# Side-chain variation at the interface between a nanobody and an NfeD-like domain

The starting design is a nanobody (VHH) of 118 residues, which lays its three complementarity-determining regions (CDRs) and part of its framework against an NfeD-like C-terminal domain-containing protein from Actinomycetes. All structures and binding effects described here are computed, not measured.

Target sequence: MARDASAVGRVGELVHPTRGADGPGEVKVRIRGASEIYLAWSEEPLPAGTAVLVVESRGARTVDVVPWSSPLPD

Starting design: QWQLVESGGGLVQAGGSLRLSCTASGFSISGYVMGWYRQTAGNEREWVAFINRRGTPNYADSVKGRFTISRDNAKNTVYLQMNSLKPEDTAVYYCAAMNVTGSGGNHWGQGTPVTVSS

The predicted pose of the binder on its target:
Amino acid sequence: MARDASAVGRVGELVHPTRGADGPGEVKVRIRGASEIYLAWSEEPLPAGTAVLVVESRGARTVDVVPWSSPLPD
Amino acid sequence: QWQLVESGGGLVQAGGSLRLSCTASGFSISGYVMGWYRQTAGNEREWVAFINRRGTPNYADSVKGRFTISRDNAKNTVYLQMNSLKPEDTAVYYCAAMNVTGSGGNHWGQGTPVTVSS
């Protein structure tokens, strides 16, 4: 069964670092008022605490993330 | 000296279609996840769609089946085809480029307004 891809488009925080191609980390994302944890892959290693944007779901609670930086355009 | 420039916005009747374009200069979109966001006055910017470097799209539930994101890396351009437009789609649409590395940061365009009249 397909998991809801509701994490895509949301900003989360890495609670476990990513290792680029060498392995996923873990991202915490708030969905419908609850925190959910996903395995997170990124192109380059990212340390825990990094704000990230979820850009794709691989299924099985596994997502792809990119570093998220604010601010938004004026 | 990077720039993202959106175009194709305007006034359209409900049920109509518009095609937005976003052309990058000063960098190649091939290294980026590209996306579209939208914003109405007094509200937070809402995610609309992403397209990854391989061309795989993802959409917000509110636009699935009506909007199609695509990219043409040779033209350094990303598109948003918007069909079956509703008044609720009225917003300023922003193109975004999300660098996949930790050092690149995100890039945003200036926005292109879309008004869907009922």
């Amino acid at each position: 069964m397909a998991r809801d891809a509701s994490a895509v488009g949301r900003v989360g925080e890495l609670v476990h670092p990513t290792r680029g191609a060498d392995g996923p980390g873990e991202v915490k994302v708030r969905i419908r008022g609850a925190s959910e944890i996903y395995l997170a892959w990124s192109e380059e290693p990212l340390p825990a605490g990094t704000a990230v944007l979820v850009v794709e779901s691989r299924g099985a609670r596994t997502v792809d993330v990119v570093p998220w930086s604010s601010p938004l355009p004026d | 000296q990077w720039q993202l420039v959106e175009s194709g916005g305007g006034l359209v009747q409900a049920g109509g279609s518009l095609r937005l374009s976003c052309t990058a200069s000063g960098f190649s979109i091939s290294g980026y996840v590209m996306g579209w966001y939208r914003q109405t006055a007094g509200n937070e910017r809402e995610w609309v769609a992403f397209i990854n470097r391989r061309g795989t799209p993802n959409y917000a539930d509110s636009v699935k089946g009506r909007f199609t994101i695509s990219r043409d890396n040779a033209k350094n351009t990303v598109y948003l085809q918007m069909n079956s437009l509703k008044p609720e789609d009225t917003a300023v649409y922003y193109c975004a480029a999300m660098n996949v590395t930790g050092s690149g940061g995100n890039h945003w365009g200036q926005g292109t307004p879309v008004t869907v009249s009922s």

Residues are numbered sequentially along each chain, not by an antibody scheme. Binder Phe50 lies on a nonpolar patch formed by target Val8, Gly9, Leu53 and Val55, which binder Val33 and Trp47 also touch. Binder Met98 rests on target Leu53 and Val66, and framework Arg45 and Trp108 meet the target's C-terminal stretch. Acidic residues also take part: binder Asn52 hydrogen-bonds to target Glu56, binder Arg53 forms a salt bridge with target Glu43, and binder Val100 and Thr101 lie against target Glu43 and Glu44, respectively. Each trial is compared with the baseline, the best design up to that point.

## 1. Asn106Tyr

With Asn106Tyr, predicted binding weakens. The original asparagine, in CDR3, only grazes target Pro67, Trp68 and Ser69. The variant cannot be placed on the target with confidence, so its contacts offer no explanation, although an aromatic ring may be too bulky here. The starting design remains the baseline.

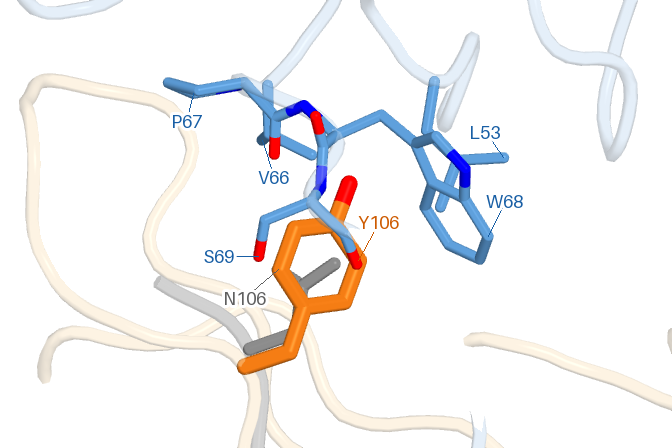
Asn106Tyr laid onto the earlier design's pose, with the old side chain in gray, the new one in orange, and target Leu53, Val66, Pro67, Trp68 and Ser69 in blue. Throughout, dashed lines are the polar contacts of just the one model drawn; some don't hold up in repeat predictions, and the text doesn't count them.

## 2. Arg53Ile

Within the binder, the Arg53Ile mutation increases the predicted affinity for the target. This CDR2 position gives up its salt bridge with target Glu43, which the isoleucine scarcely reaches. However, the neighbouring binder Arg54 takes over the bridge, and binder Asn106 settles against target Trp68. One arginine may therefore be enough to pair with this glutamate, and position 54 may present it better. Ile53 is carried forward.

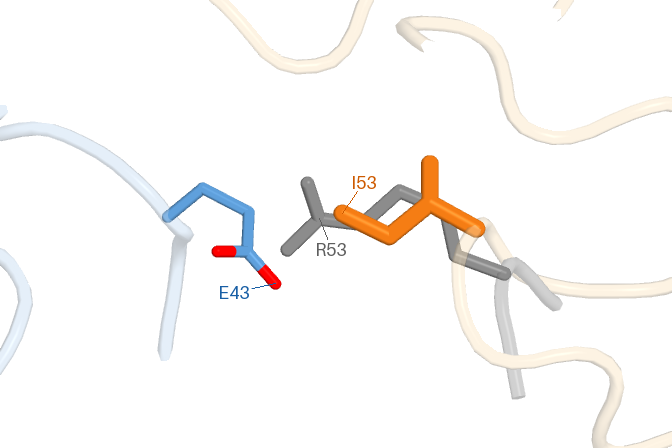
Arg53Ile beside target Glu43.

## 3. Met98Phe

The binder next receives Met98Phe, and the computed outcome for binding is an improvement. In CDR3, the methionine contacts target Leu53, Val66 and Trp68. The phenylalanine retains Leu53 and Trp68, while binder Trp108 loses its contact with target Leu72. Since no new partner appears, any benefit plausibly comes from fit: a rigid ring can cover a nonpolar surface while giving up less freedom than a flexible chain. Phe98 joins the baseline.

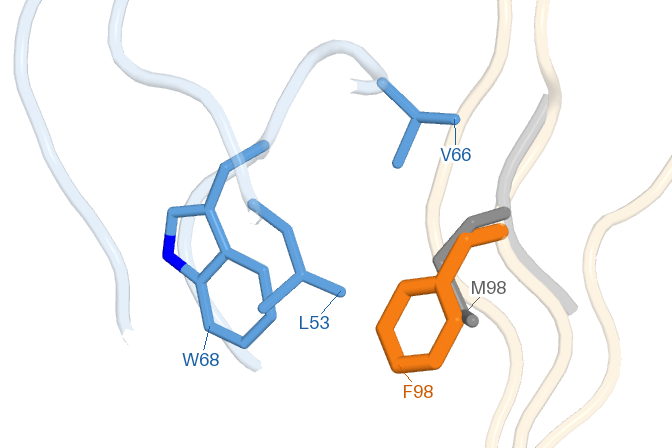
Met98Phe with target Leu53, Val66 and Trp68.

## 4. Asn106Leu

In terms of binding the target, Asn106Leu is expected to make the binder far inferior to the baseline. In the current model, the asparagine hydrogen-bonds to the backbone of target Ser69. Leucine is similar in size but has no polar group, and leans on target Trp68 instead. Elsewhere, binder Trp108 regains target Leu72 and binder Asn58 leaves target Glu56. Together with the tyrosine result, this suggests that the target loop prefers a compact amide able to bond to its backbone. Asn106 stays.

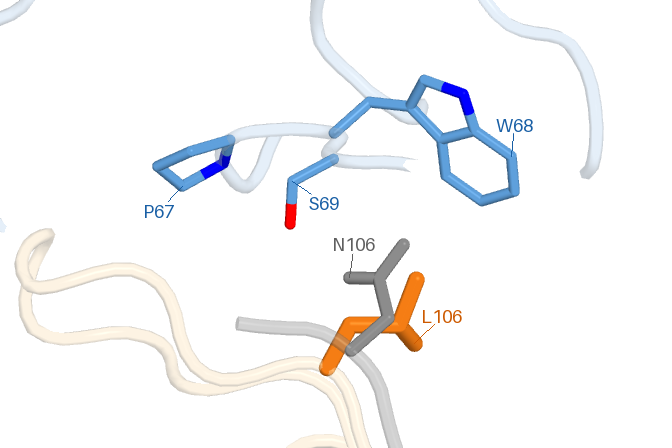
Asn106Leu with target Pro67, Trp68 and Ser69.

## 5. Gly102Leu

With Gly102Leu, modelled binding improves. Lacking a side chain, this CDR3 glycine makes only glancing contact with target Pro67, whereas leucine lies against both Leu46 and Pro67 of the target. Covering these nonpolar residues probably outweighs the loss of contact between binder Val100 and target Val66. Leu102 is retained.

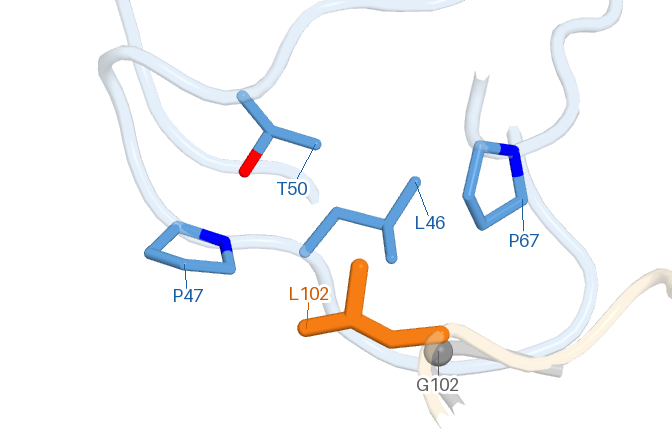
Gly102Leu with target Leu46, Pro47, Thr50 and Pro67.

## 6. Phe50Leu

The Phe50Leu mutation decreases the binder's predicted affinity for the target. The CDR2 phenylalanine spans target Val8, Gly9, Leu53 and Val55, but leucine reaches only Leu53 and Val55. Binder Asn58 gains a contact with target Val8 and a hydrogen bond to the backbone of target Val55, apparently without making up the difference. The patch seems to need the breadth of the ring as well as its hydrophobicity, and the baseline keeps Phe50.

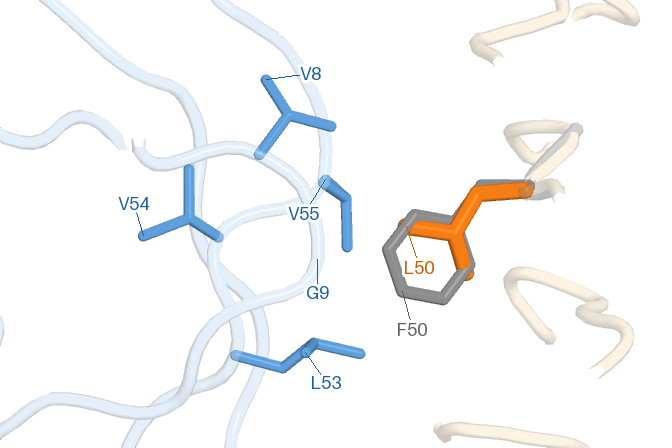
Phe50Leu over target Val8, Gly9, Leu53, Val54 and Val55.

## 7. Val100Tyr

A mutation is made in CDR3, Val100Tyr, and the predicted outcome for binding is a decline. Valine rests against target Glu43, and tyrosine keeps that contact while extending to target Val66. The contacts alone do not explain the decline, though accommodating a large ring could strain the loop. The mutation is set aside.

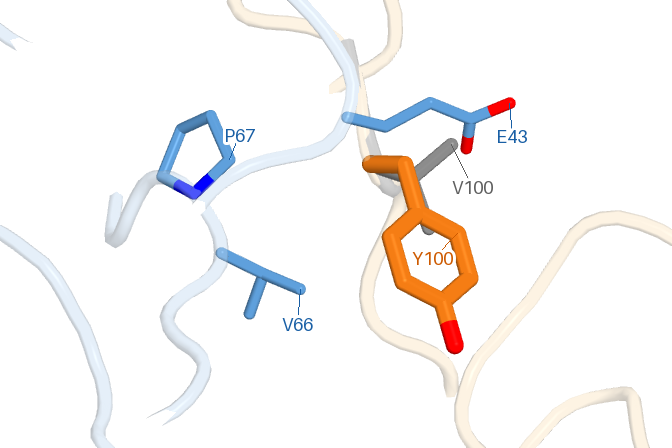
Val100Tyr with target Glu43, Val66 and Pro67.

## 8. Phe50Met and Asn58Ile

Together, Phe50Met and Asn58Ile are predicted to leave the binder far inferior to the baseline. Before these CDR2 mutations, Phe50 covers the patch around target Val55 and Asn58 lies against target Glu56. Afterwards, no reliable binding arrangement emerges. Loss of the ring is a reasonable suspect given trial 6, but the two effects cannot be separated. Neither mutation is kept.

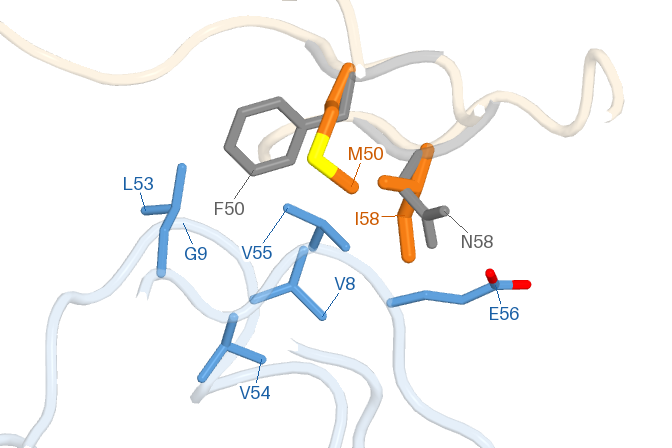
Phe50Met and Asn58Ile laid onto the earlier design's pose, with target Val8, Gly9, Leu53, Val54, Val55 and Glu56.

## 9. Val100Arg

With Val100Arg, computed binding weakens. Arginine preserves the valine's contact with target Glu43, adds a salt bridge to it and reaches target Val66. At the same time, binder Arg54 loses its own bridge to Glu43, binder Phe98 loses a contact with Val66 that it makes in this baseline, and binder Asn58 parts from target Glu56. The new side chain appears to compete for partners that are already engaged. Since tyrosine also fares worse, a compact residue seems preferable, and Val100 remains.

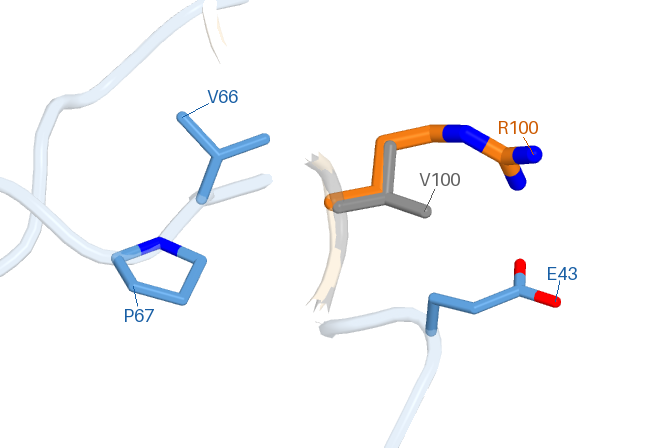
Val100Arg with target Glu43, Val66 and Pro67.

## 10. Phe50Gly

Within the binder, Phe50Gly sharply decreases the expected affinity for the target. Glycine removes the entire side chain that covers target Val8, Gly9, Leu53 and Val55, and the position of the variant on the target becomes uncertain. The likely cost is an uncovered nonpolar patch, perhaps compounded by a looser binder backbone. The baseline is unchanged.

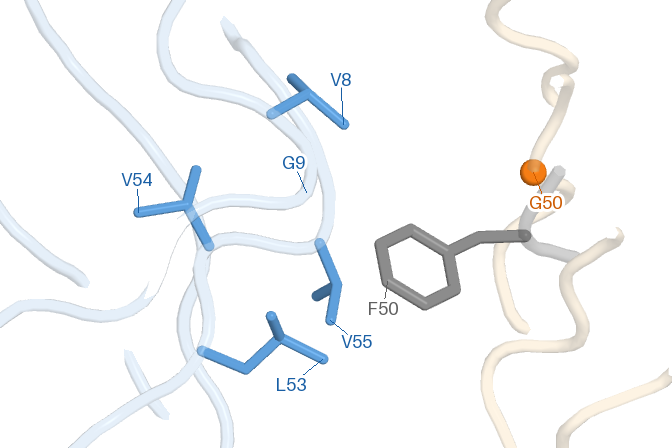
Phe50Gly with target Val8, Gly9, Leu53, Val54 and Val55.

## 11. Asn58Lys and Thr101Ile

Two mutations are made, Asn58Lys in CDR2 and Thr101Ile in CDR3, and the predicted outcome for binding is a steep decline. Each new side chain keeps its predecessor's partner, with Lys58 against target Glu56 and Ile101 against target Glu44. The lysine forms no salt bridge despite the opposite charge beside it. These contacts do not account for the loss, and neither mutation can be singled out. Both are dropped.

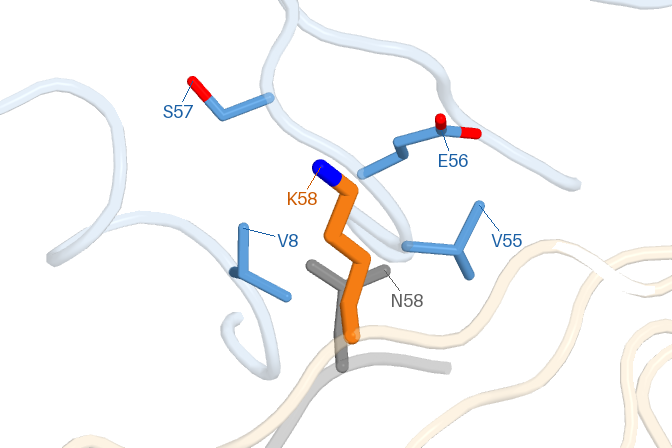
Asn58Lys with target Val8, Val55, Glu56 and Ser57.

## 12. Asn58Ser and Asn99Gly

In terms of binding the target, Asn58Ser with Asn99Gly is expected to make the binder superior to the baseline. In CDR2, the asparagine's contact with target Glu56 gives way to a serine that only brushes target Val55 and Glu56. In CDR3, position 99 skims target Val66 and Pro67 both before and after, while binder Phe98 loses its contact with Val66. The contacts do not explain the gain. Smaller residues might relieve crowding or let the loops relax, but the credit belongs to the pair, and both are carried forward.

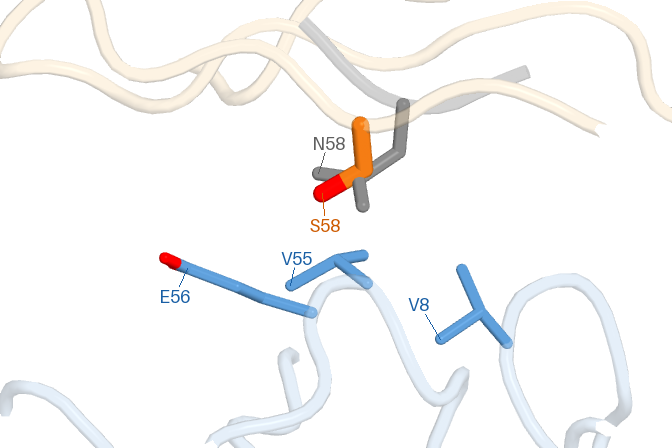
Asn58Ser with target Val8, Val55 and Glu56.

## 13. Thr101Arg

With Thr101Arg, predicted binding holds about steady. Like the threonine, the CDR3 arginine lies against target Glu44, and it adds a salt bridge to that residue. Binder Phe98 also regains target Val66. An ion pair on a target loop may return little more than it costs to strip water from the charges and order a long side chain. The baseline keeps Thr101.

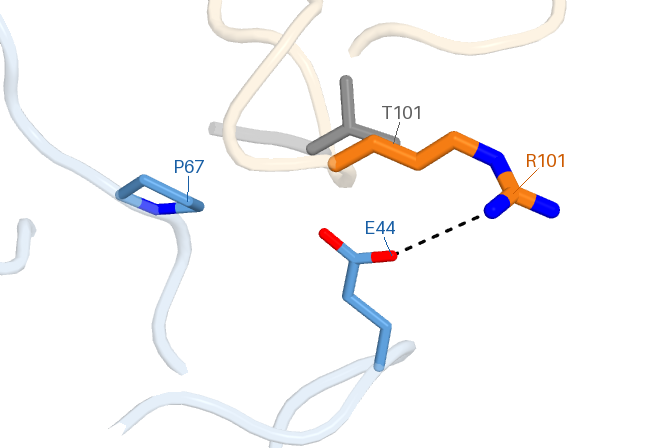
Thr101Arg with target Glu44 and Pro67.

## 14. Leu102Glu

The Leu102Glu mutation does not appreciably alter the binder's modelled affinity for the target. In this baseline, the CDR3 leucine contacts target Leu46 and Pro67 and makes a backbone hydrogen bond to target Glu44. Glutamate lacks that bond but retains both nonpolar contacts. Its methylene groups may supply the cover that glycine could not, with the charge left facing solvent. Leu102 stays in place.

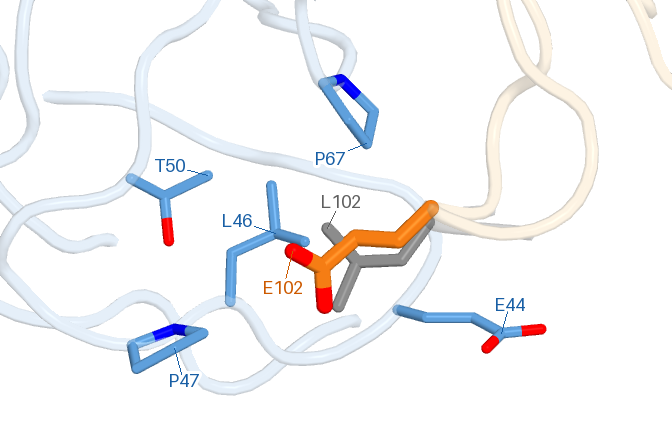
Leu102Glu with target Glu44, Leu46, Pro47, Thr50 and Pro67.

## 15. Phe50Ser

The binder is given Phe50Ser, and the computed outcome for binding is a large decline. Where the ring stretches across target Val8, Gly9, Leu53 and Val55, serine makes only marginal contact with Val55. Binder Ile53 also loses its contact with target Glu43. A small polar residue appears poorly suited to this nonpolar surface, in keeping with the leucine and glycine results. Phe50 is kept.

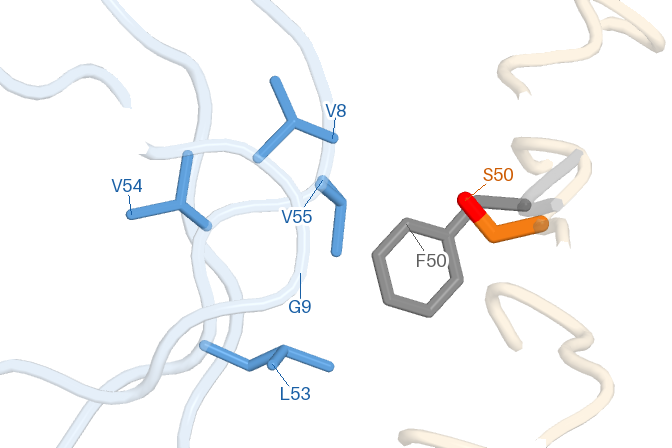
Phe50Ser over target Val8, Gly9, Leu53, Val54 and Val55.

## 16. Arg54Gly and Phe98Gly

In combination, Arg54Gly and Phe98Gly are predicted to make the binder far inferior to the baseline. They remove the CDR2 side chain that pairs with target Glu43 and the CDR3 ring that rests on target Leu53 and Trp68. The variant has no dependable placement on the target. Either loss could contribute, as could the flexibility of the added glycines, and neither mutation is adopted.

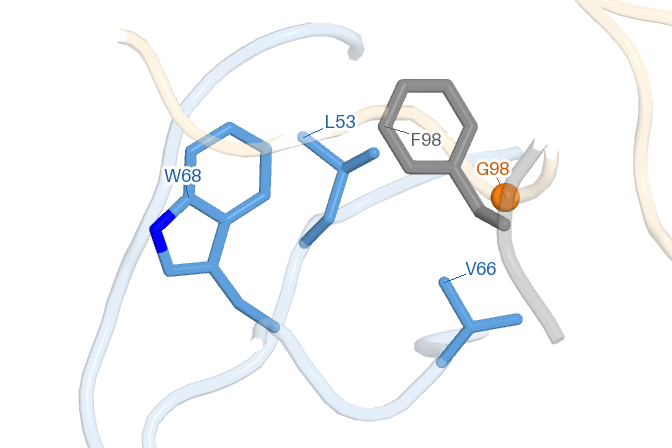
Phe98Gly laid onto the earlier design's pose, with target Leu53, Val66 and Trp68.

## The final design and the preferences of the target

The best design in the series is that of trial 12, which carries Arg53Ile, Asn58Ser, Met98Phe, Asn99Gly and Gly102Leu. It is predicted to bind far better than the starting design, and its interface is modelled with confidence.

Final design: QWQLVESGGGLVQAGGSLRLSCTASGFSISGYVMGWYRQTAGNEREWVAFINIRGTPSYADSVKGRFTISRDNAKNTVYLQMNSLKPEDTAVYYCAAFGVTLSGGNHWGQGTPVTVSS

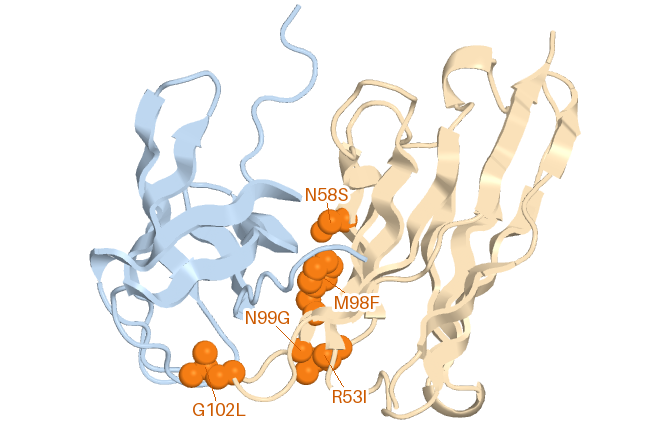
The whole final complex, with the target in pale blue, the binder in pale orange and the side chains that differ from the start as orange spheres.

The predictions favor, above all, broad cover of the target's nonpolar strand surface. Binder Phe50, supported by Val33 and Trp47, occupies the patch at target Val8, Gly9, Leu53 and Val55. Leucine is worse at position 50, and glycine or serine far worse. At binder position 98, phenylalanine is preferred to methionine against target Leu53 and Trp68. Binder position 102 benefits from a side chain long enough to reach target Leu46 and Pro67, with leucine and glutamate serving about equally.

Around this core, the predictions favor well-placed polar groups. Binder Asn106 bonds to the backbone of target Pro67 and Ser69 in the final model and is preferred to leucine or tyrosine. Binder Arg54 pairs with target Glu43, with isoleucine favored over a second arginine at position 53. Binder Asn52 keeps its hydrogen bond to target Glu56, and binder Asp61 sits near the like charge of target Asp4, although neither position is varied. Valine is the best residue tried at binder position 100, and the small Ser58 and Gly99 are favored as a pair.

The changes to avoid, on these predictions, are shrinking Phe50, trading the amide of Asn106 for a nonpolar or aromatic group, and placing a bulky residue at position 100. Extra positive charge near the target's glutamates brings no predicted gain in the variants tried, even where a new salt bridge forms.